# A nanobody on the surface of SufE

The binder covers a mostly helical patch that includes the N-terminus of its target, the Fe-S metabolism associated protein SufE from *Gallaecimonas*. Charged, polar and hydrophobic side chains share this surface.

Target sequence: MSLFDDFAAERHFEGRTRFLLGLARSLPALADRQPEDQVSGCEAKTWLRVAVVDDKLDLHGDSEARIVKGLMALLFSLYQGQPLALARHIDARAEFERVGLAQFLSPSRANGLYAMLAKIHGELD

Starting nanobody: QLQLVESGGGLVQAGGSMRLSCAASRNISTLYIGWHRQAPGKQRELVAKIFDEIIRYADSVKGRFTISRDNTKNTVYLQMNSLKVEDTAVYYCAARIVTYPNPYWGQGTQVTVSS

The predicted pose of the binder on its target:
Amino acid sequence: MSLFDDFAAERHFEGRTRFLLGLARSLPALADRQPEDQVSGCEAKTWLRVAVVDDKLDLHGDSEARIVKGLMALLFSLYQGQPLALARHIDARAEFERVGLAQFLSPSRANGLYAMLAKIHGELD
Amino acid sequence: QLQLVESGGGLVQAGGSMRLSCAASRNISTLYIGWHRQAPGKQRELVAKIFDEIIRYADSVKGRFTISRDNTKNTVYLQMNSLKVEDTAVYYCAARIVTYPNPYWGQGTQVTVSS
Repeated sequence: MSLFDDFAAERHFEGRTRFLLGLARSLPALADRQPEDQVSGCEAKTWLRVAVVDDKLDLHGDSEARIVKGLMALLFSLYQGQPLALARHIDARAEFERVGLAQFLSPSRANGLYAMLAKIHGELD
Repeated sequence: QLQLVESGGGLVQAGGSMRLSCAASRNISTLYIGWHRQAPGKQRELVAKIFDEIIRYADSVKGRFTISRDNTKNTVYLQMNSLKVEDTAVYYCAARIVTYPNPYWGQGTQVTVSS
């Protein structure tokens, strides 16, 4: 059961947008935002905290743009709670390409998605 | 941590109706939850799923099956109408916390449609 498959199954722009906005509701707010949480490369103000608890990823984030919160939820659906050893081998770019996610997004939204992905993988080394 | 218990399966004649229930051990309002089925000798397939306001059905059940939920009872339902012999399968409830990769599965309930 893949959220990426469900995104791909929406045939229309409006359906894909509604899907992402629905995912945004599942992302808890980040109340104690810190400067180091900020994601460079996002047009909307966006925070992503990448922590490790018991050798597993512990991800938190927020954004002023609901679409970006939806994208963040998609990323978390791949990485959240994953052991670091497994997470470093997750090929999220392949999933983005397979379902046409980057092509659906504006250039600025796509850049933001890749910036968030890079931040997650920055903790996996 | 999430337990799912299916009920309501059994034997029914073709053309008949049946309602399956999936009781969850916790609040379901933010879960991605649905029904899958596995016929003998076949792979498990999606039947219906619900997330937020979005509902999707497999093409083979559109117009005949309806998924719904009652958040106050932490229960998801599958209403199955105009049942066919090919609907015979073990029906599984599945749910996931949207921002986590791994789904939770129930143990399944048998549905048998006789001609």

Every structure here is computed, and every effect comes from a model's rating of the predicted interface, not from measurement. Numbering runs sequentially along each chain, without an antibody scheme. Each trial alters the best design so far, called the parent, and is compared with it.

## CDR2 and the neighbouring loops

What does Asp52Glu/Glu53Asp/Val98Ser, in CDR2 and CDR3, do to the starting design?

Predicted binding is weaker. In the parent, Asp52 forms a salt bridge with target Arg25, Glu53 grazes target Arg18, and Val98 rests on target Ser26. The variant cannot be placed reliably. Its charges are unchanged, so altered reach or lost valine packing may be responsible.

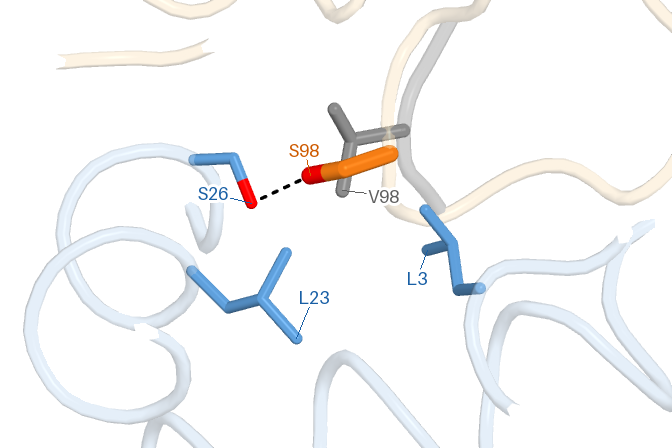
Val98Ser near target Leu3, Leu23 and Ser26, with the old side chain gray, the new one orange and target residues blue. Dashes in these pictures mark polar contacts in a single prediction; a bond that most other predictions lack is treated as absent in the text.

How does Tyr32His/Ile54Leu/Arg56Val fare?

Predicted affinity decreases sharply, and no dependable complex emerges. The parent's Tyr32, in CDR1, lies against target Leu3 and hydrogen-bonds to target Asp6. In CDR2, Ile54 meets target Phe19 and Arg56 pairs with target Glu10. Histidine is shorter than tyrosine and valine is uncharged, so both polar links may suffer.

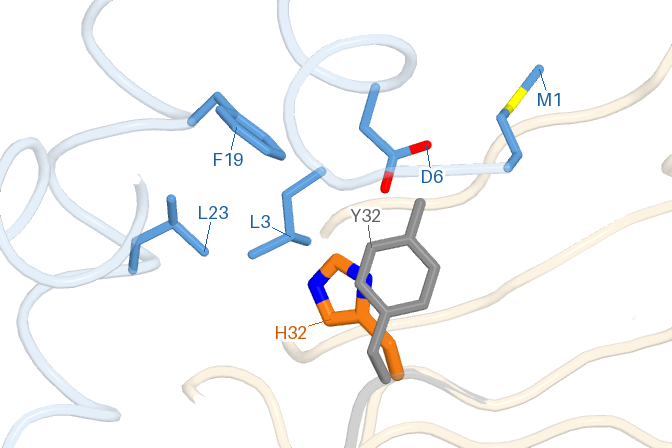
Tyr32His beside target Met1, Leu3 and Asp6.

What follows from Ile33Val/Arg56Asn/Arg96Lys, one change in each CDR?

Predicted binding is stronger, and this variant becomes the parent. Lys96, like the arginine before it, lies against target Met1 and hydrogen-bonds to its backbone. Val33 brushes Met1, whereas isoleucine has no steady contact. Asn56 gives up the salt bridge to target Glu10 and only skims target Asp6. These contacts do not readily explain the gain.

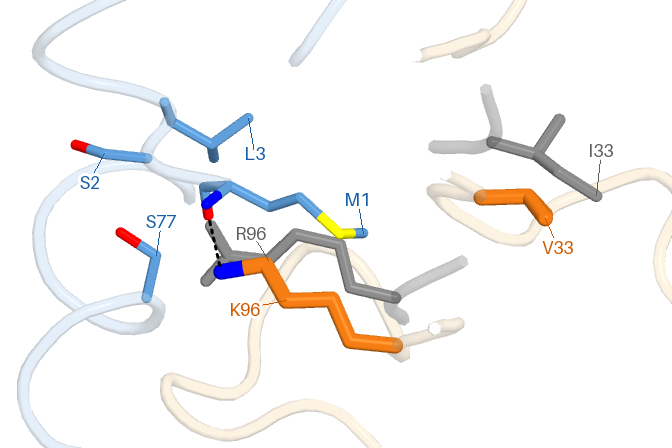
Arg96Lys and Ile33Val with target Met1, Ser2, Leu3 and Ser77.

On this new parent, what is the effect of Phe51Glu/Asp52Thr/Tyr100Arg?

It is predicted to weaken binding greatly, leaving the binder's position uncertain. The parent sets Phe51 of CDR2 against target Leu23 and Tyr100 of CDR3 against target Gln80. Charged groups may replace those rings poorly, and Thr52 cannot form a salt bridge with target Arg25.

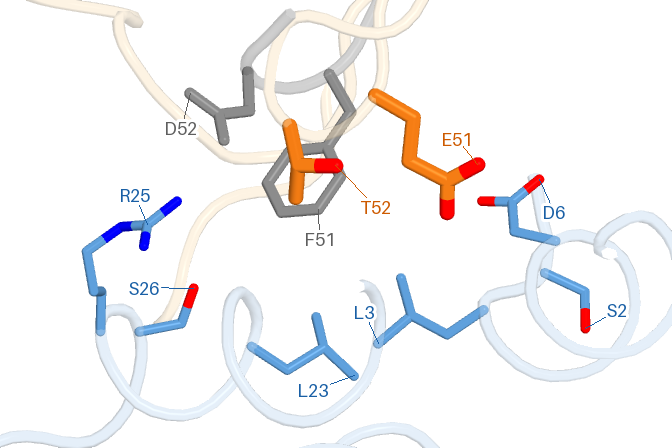
Phe51Glu and Asp52Thr laid onto the parent's pose, near target Asp6, Leu23 and Arg25.

Where does Phe51Asp/Ala95Ile/Thr99Trp leave the design?

Predicted binding is far weaker. In the parent's CDR3, Ala95 lightly touches target Met1, and Thr99 sits against target Ser26 and Ala73. No reliable structure is available, but larger residues could crowd these sites, and Asp51 is a poor partner for the target's hydrophobic Leu23.

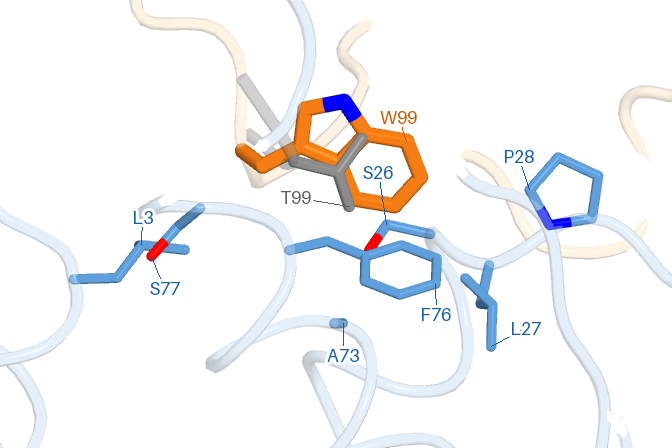
Thr99Trp among target Ser26, Ala73 and Phe76.

## Around the target's N-terminus

Does Gly34Phe/Asn102Leu help or hurt?

The pair is predicted to be very harmful. Gly34 of CDR1 just reaches target Met1, as Asn102 of CDR3 does target Gln82. A light contact need not mean spare room, and a ring replacing glycine may obstruct Met1, though the variant's placement is too doubtful to tell.

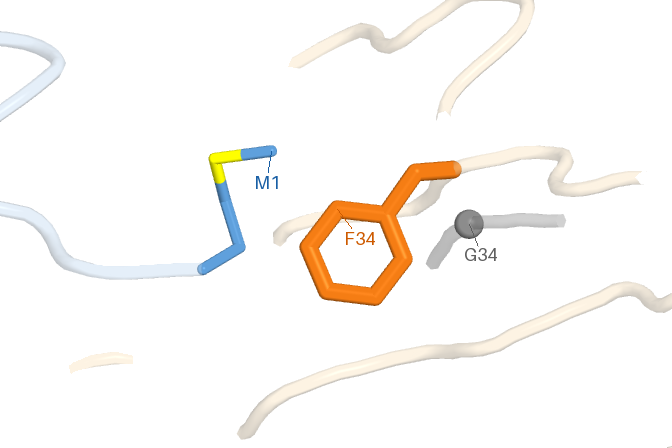
Gly34Phe next to target Met1.

What happens with Phe51Tyr/Lys96Tyr/Thr99Gly?

Predicted affinity decreases greatly, with no settled binding arrangement. The changes add a hydroxyl near target Leu23, replace the lysine holding the backbone of target Met1, and remove the side chain against target Ser26 and Ala73. Any of these could contribute.

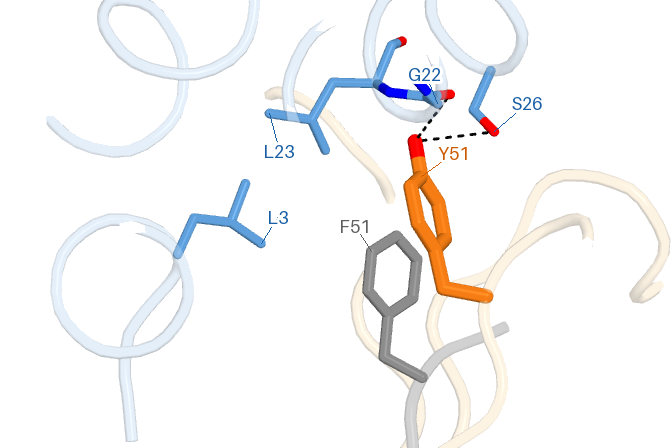
Phe51Tyr facing target Gly22, Leu23 and Ser26.

How does Tyr32Trp/Lys96Arg/Tyr100Arg compare with the parent?

Its predicted binding is much weaker, and its geometry is unresolved. Arg96 already engages target Met1 in the starting design, so suspicion falls more on the other changes. Tryptophan lacks the hydroxyl that Tyr32 can offer target Asp6, and Arg100 takes the ring away from target Gln80.

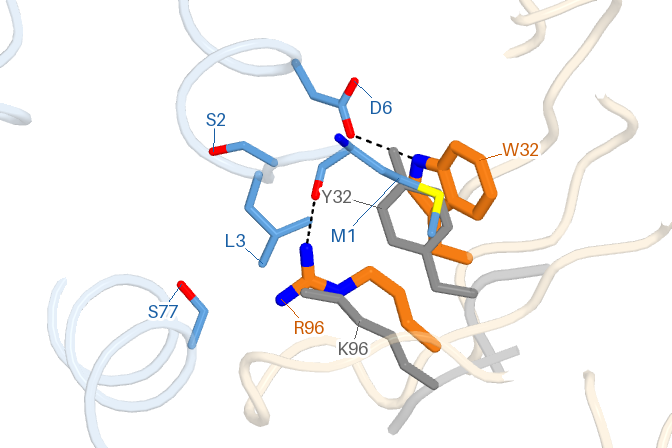
Tyr32Trp and Lys96Arg around target Met1, Leu3 and Asp6.

What if two residues trade identities, as in Tyr32Thr/Thr99Tyr?

The exchange is predicted to weaken binding severely. The parent's Tyr32 spans target Met1, Leu3 and Asp6, probably too far for threonine. Tyrosine may in turn be too large beside target Ser26 and Ala73. No trustworthy model separates these explanations.

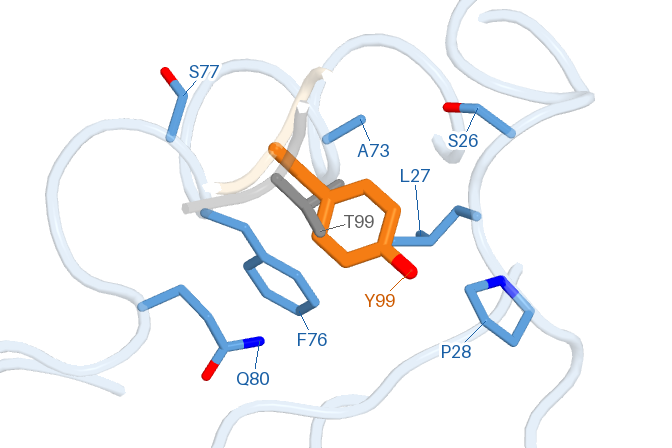
Thr99Tyr near target Ser26, Ala73, Phe76 and Ser77.

## The CDR2 face and the CDR3 tip

Within CDR2, what does Lys49Arg/Phe51Asn/Asn56Lys do?

Predicted affinity decreases. Arg49 keeps the lysine's salt bridge to target Asp6, but Asn51 only grazes target Leu3 and Leu23, where phenylalanine rests against the latter. Lys56 brushes target Ala9 and Glu10 without forming a salt bridge. Elsewhere, binder Lys96 loses its hydrogen bond to target Met1. The variant seems to give up useful contacts for little return.

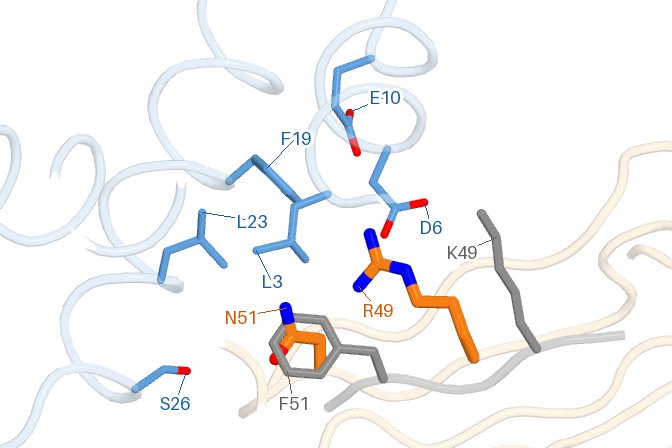
Phe51Asn and Lys49Arg with target Leu3, Asp6 and Leu23.

What should be expected of Asp52Lys/Tyr100Gln/Pro101Met?

This set is predicted to be strongly harmful, and yields no credible pose. Lys52 would bring a positive charge toward target Arg25. The parent's Pro101 nestles against target Ser77, Leu78, Gln80 and Gln82, and flexible replacements for it and Tyr100 may loosen the CDR3 tip.

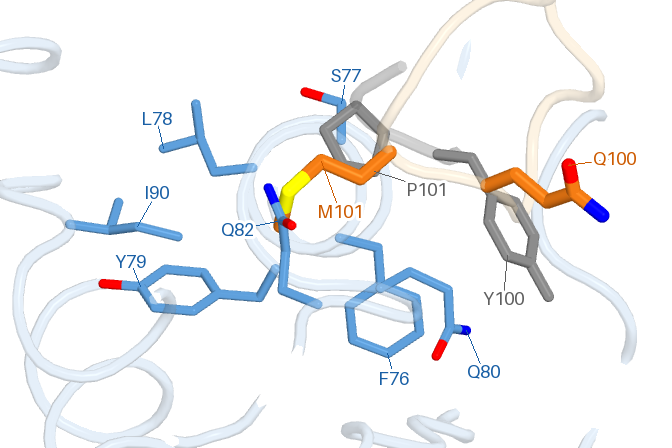
Pro101Met and Tyr100Gln laid onto the parent's pose, by target Ser77, Leu78, Gln80 and Gln82.

How does the design respond to Val33Met/Asn56Ser/Tyr100Gly?

Predicted binding becomes far weaker. The parent's Val33 and Asn56 make only glancing contacts, while Tyr100 leans on target Gln80. Losing that ring is a plausible cause, as is extra bulk near target Met1, but the new contacts cannot be established.

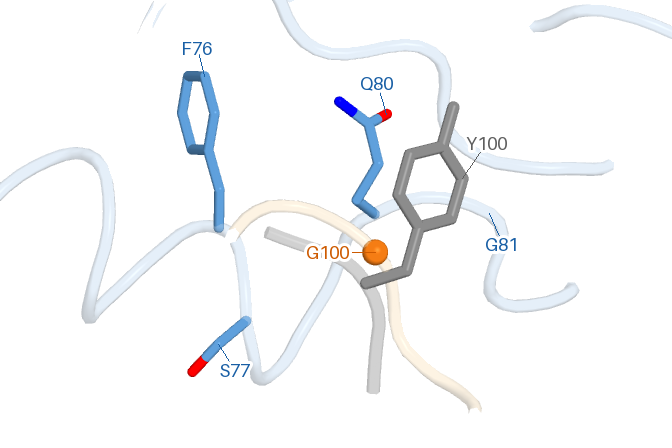
Tyr100Gly beside target Phe76, Ser77 and Gln80.

And what of Lys96Leu/Tyr100Gly?

Again predicted affinity decreases steeply, without a clear pose. Leucine's side chain cannot hydrogen-bond to the backbone of target Met1, and glycine offers target Gln80 no side chain. The recurrence hints that Tyr100 matters, although neither trial isolates it.

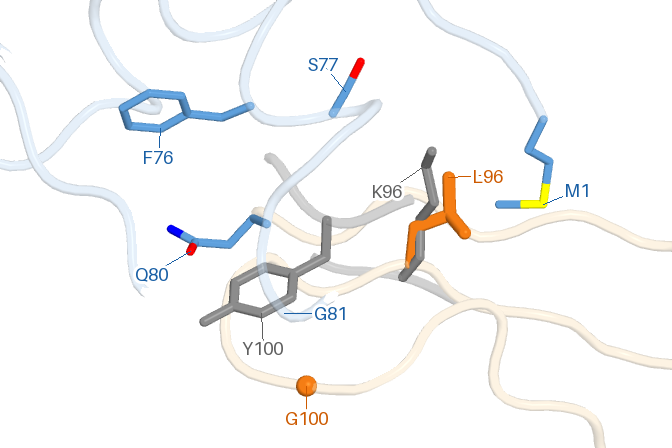
Lys96Leu and Tyr100Gly laid onto the parent's pose, with target Met1 and Gln80.

Which way does Asp52Asn/Thr99Lys/Tyr100Met move the prediction?

Predicted binding is much weaker. The variant's orientation is uncertain, but Asn52 lacks the charge that pairs with target Arg25. Lysine may also fit poorly where compact Thr99 meets target Ala73, and methionine may not reproduce the ring's packing against target Gln80.

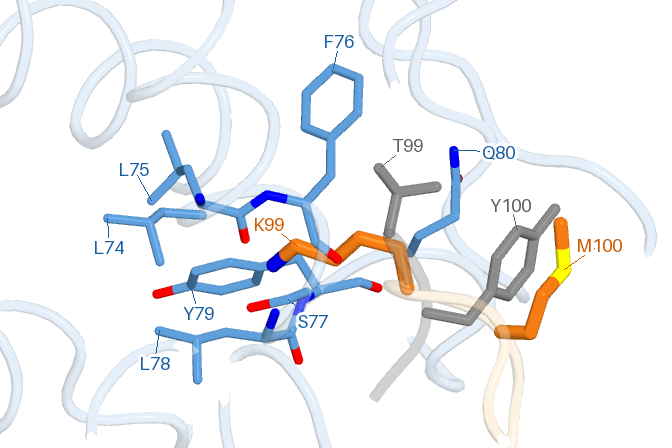
Thr99Lys and Tyr100Met laid onto the parent's pose, along target Phe76, Ser77 and Gln80.

What comes of Phe51Arg/Asn56Arg?

Predicted affinity increases greatly, and both changes pass into the new parent. Arg51 trades phenylalanine's contact with target Leu23 for a salt bridge to target Asp6 and packing against target Phe19. Arg56 restores the salt bridge to target Glu10, and binder Lys49 now also rests on target Met1. Arginine's long reach and positive tip appear to suit these acids, which lie about a helical turn apart, though neither change is tested alone.

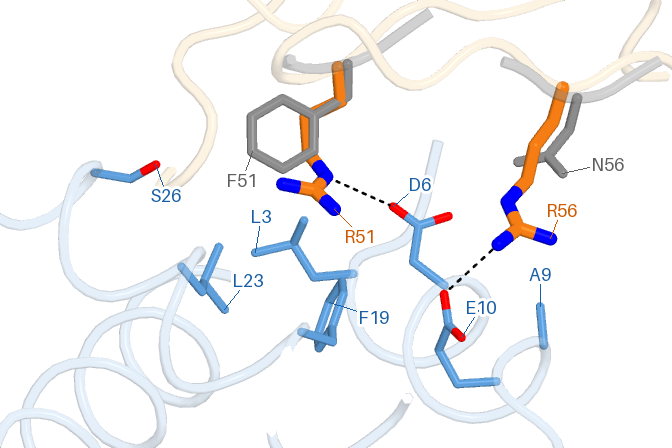
Phe51Arg and Asn56Arg opposite target Asp6, Glu10, Phe19 and Leu23.

With those arginines in place, what does Pro101Leu/Pro103Leu do in CDR3?

It is predicted to weaken binding sharply, and the complex is no longer well defined. In the parent, Pro101 fits against target Ser77, Leu78, Gln80 and Gln82, while Pro103 skims target Met1. Proline restricts the backbone, so leucines may cost the loop its shape as well as its fit.

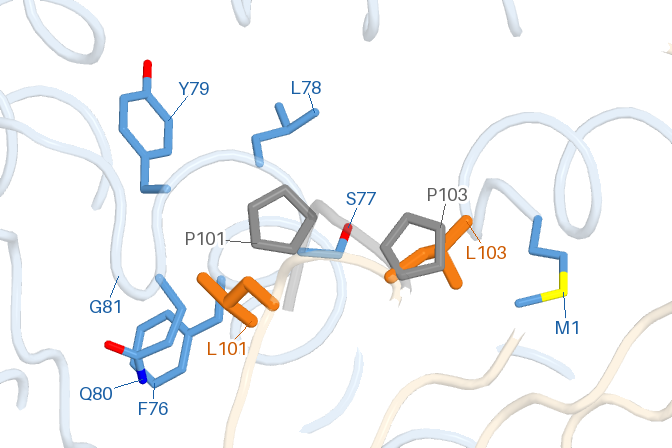
Pro101Leu and Pro103Leu laid onto the parent's pose, near target Met1, Ser77, Leu78 and Gln80.

What is the result of Arg51Phe/Arg56Asn/Asn102Thr?

Predicted binding is far weaker. Phe51 returns to target Leu23, the arginine bridges to target Asp6 and Glu10 vanish, and binder Lys49 loses its packing against target Met1. Neither Asn56 nor Thr102 holds a steady contact. Binder Ile54 and Thr99 gain packing against target Phe19 and Phe76, respectively, which apparently does not compensate.

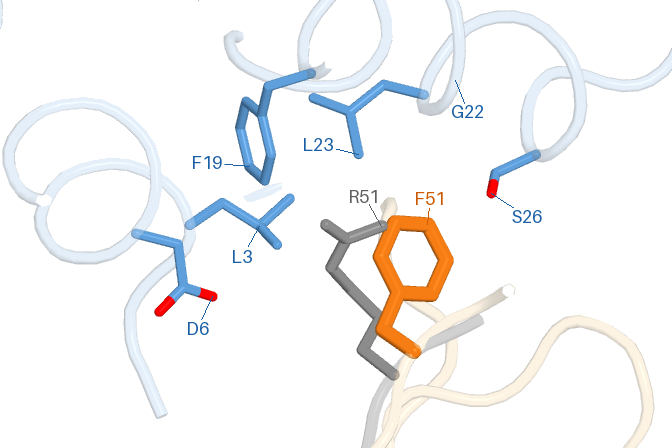
Arg51Phe among target Asp6, Phe19 and Leu23.

## The whole interface

The best design carries Ile33Val/Phe51Arg/Arg96Lys relative to the start, with position 56 back at its original arginine. Its predicted binding is far stronger than the starting design's, and its interface is modelled with confidence.

Final nanobody: QLQLVESGGGLVQAGGSMRLSCAASRNISTLYVGWHRQAPGKQRELVAKIRDEIIRYADSVKGRFTISRDNTKNTVYLQMNSLKVEDTAVYYCAAKIVTYPNPYWGQGTQVTVSS

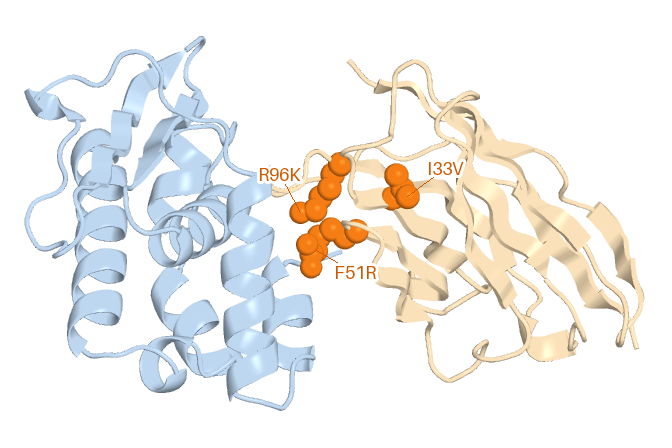
The final complex, with the target pale blue, the binder pale orange and side chains that differ from the start as orange spheres.

The predictions favor a CDR2 that complements the target's charges: Lys49 and Arg51 at target Asp6, Arg56 at target Glu10, and Asp52 at target Arg25. They also favor surrounding target Met1 with binder Tyr32, Lys49, Ala94, Lys96 and the framework's His36. Here position 32 supplies a ring that also hydrogen-bonds to target Asp6, and position 96 a long hydrogen-bond donor.

In CDR3, the preferred pattern is compact Val98 and Thr99 around target Ser26, aromatic Tyr100 on target Gln80, and rigid Pro101 beside it.

Because the changes come in groups, individual penalties remain inferences. Still, the predictions argue against acidic or short polar residues at binder position 51, losing the acid at 52, adding bulk at 34 or 99, and replacing Tyr32, Tyr100 or Pro101.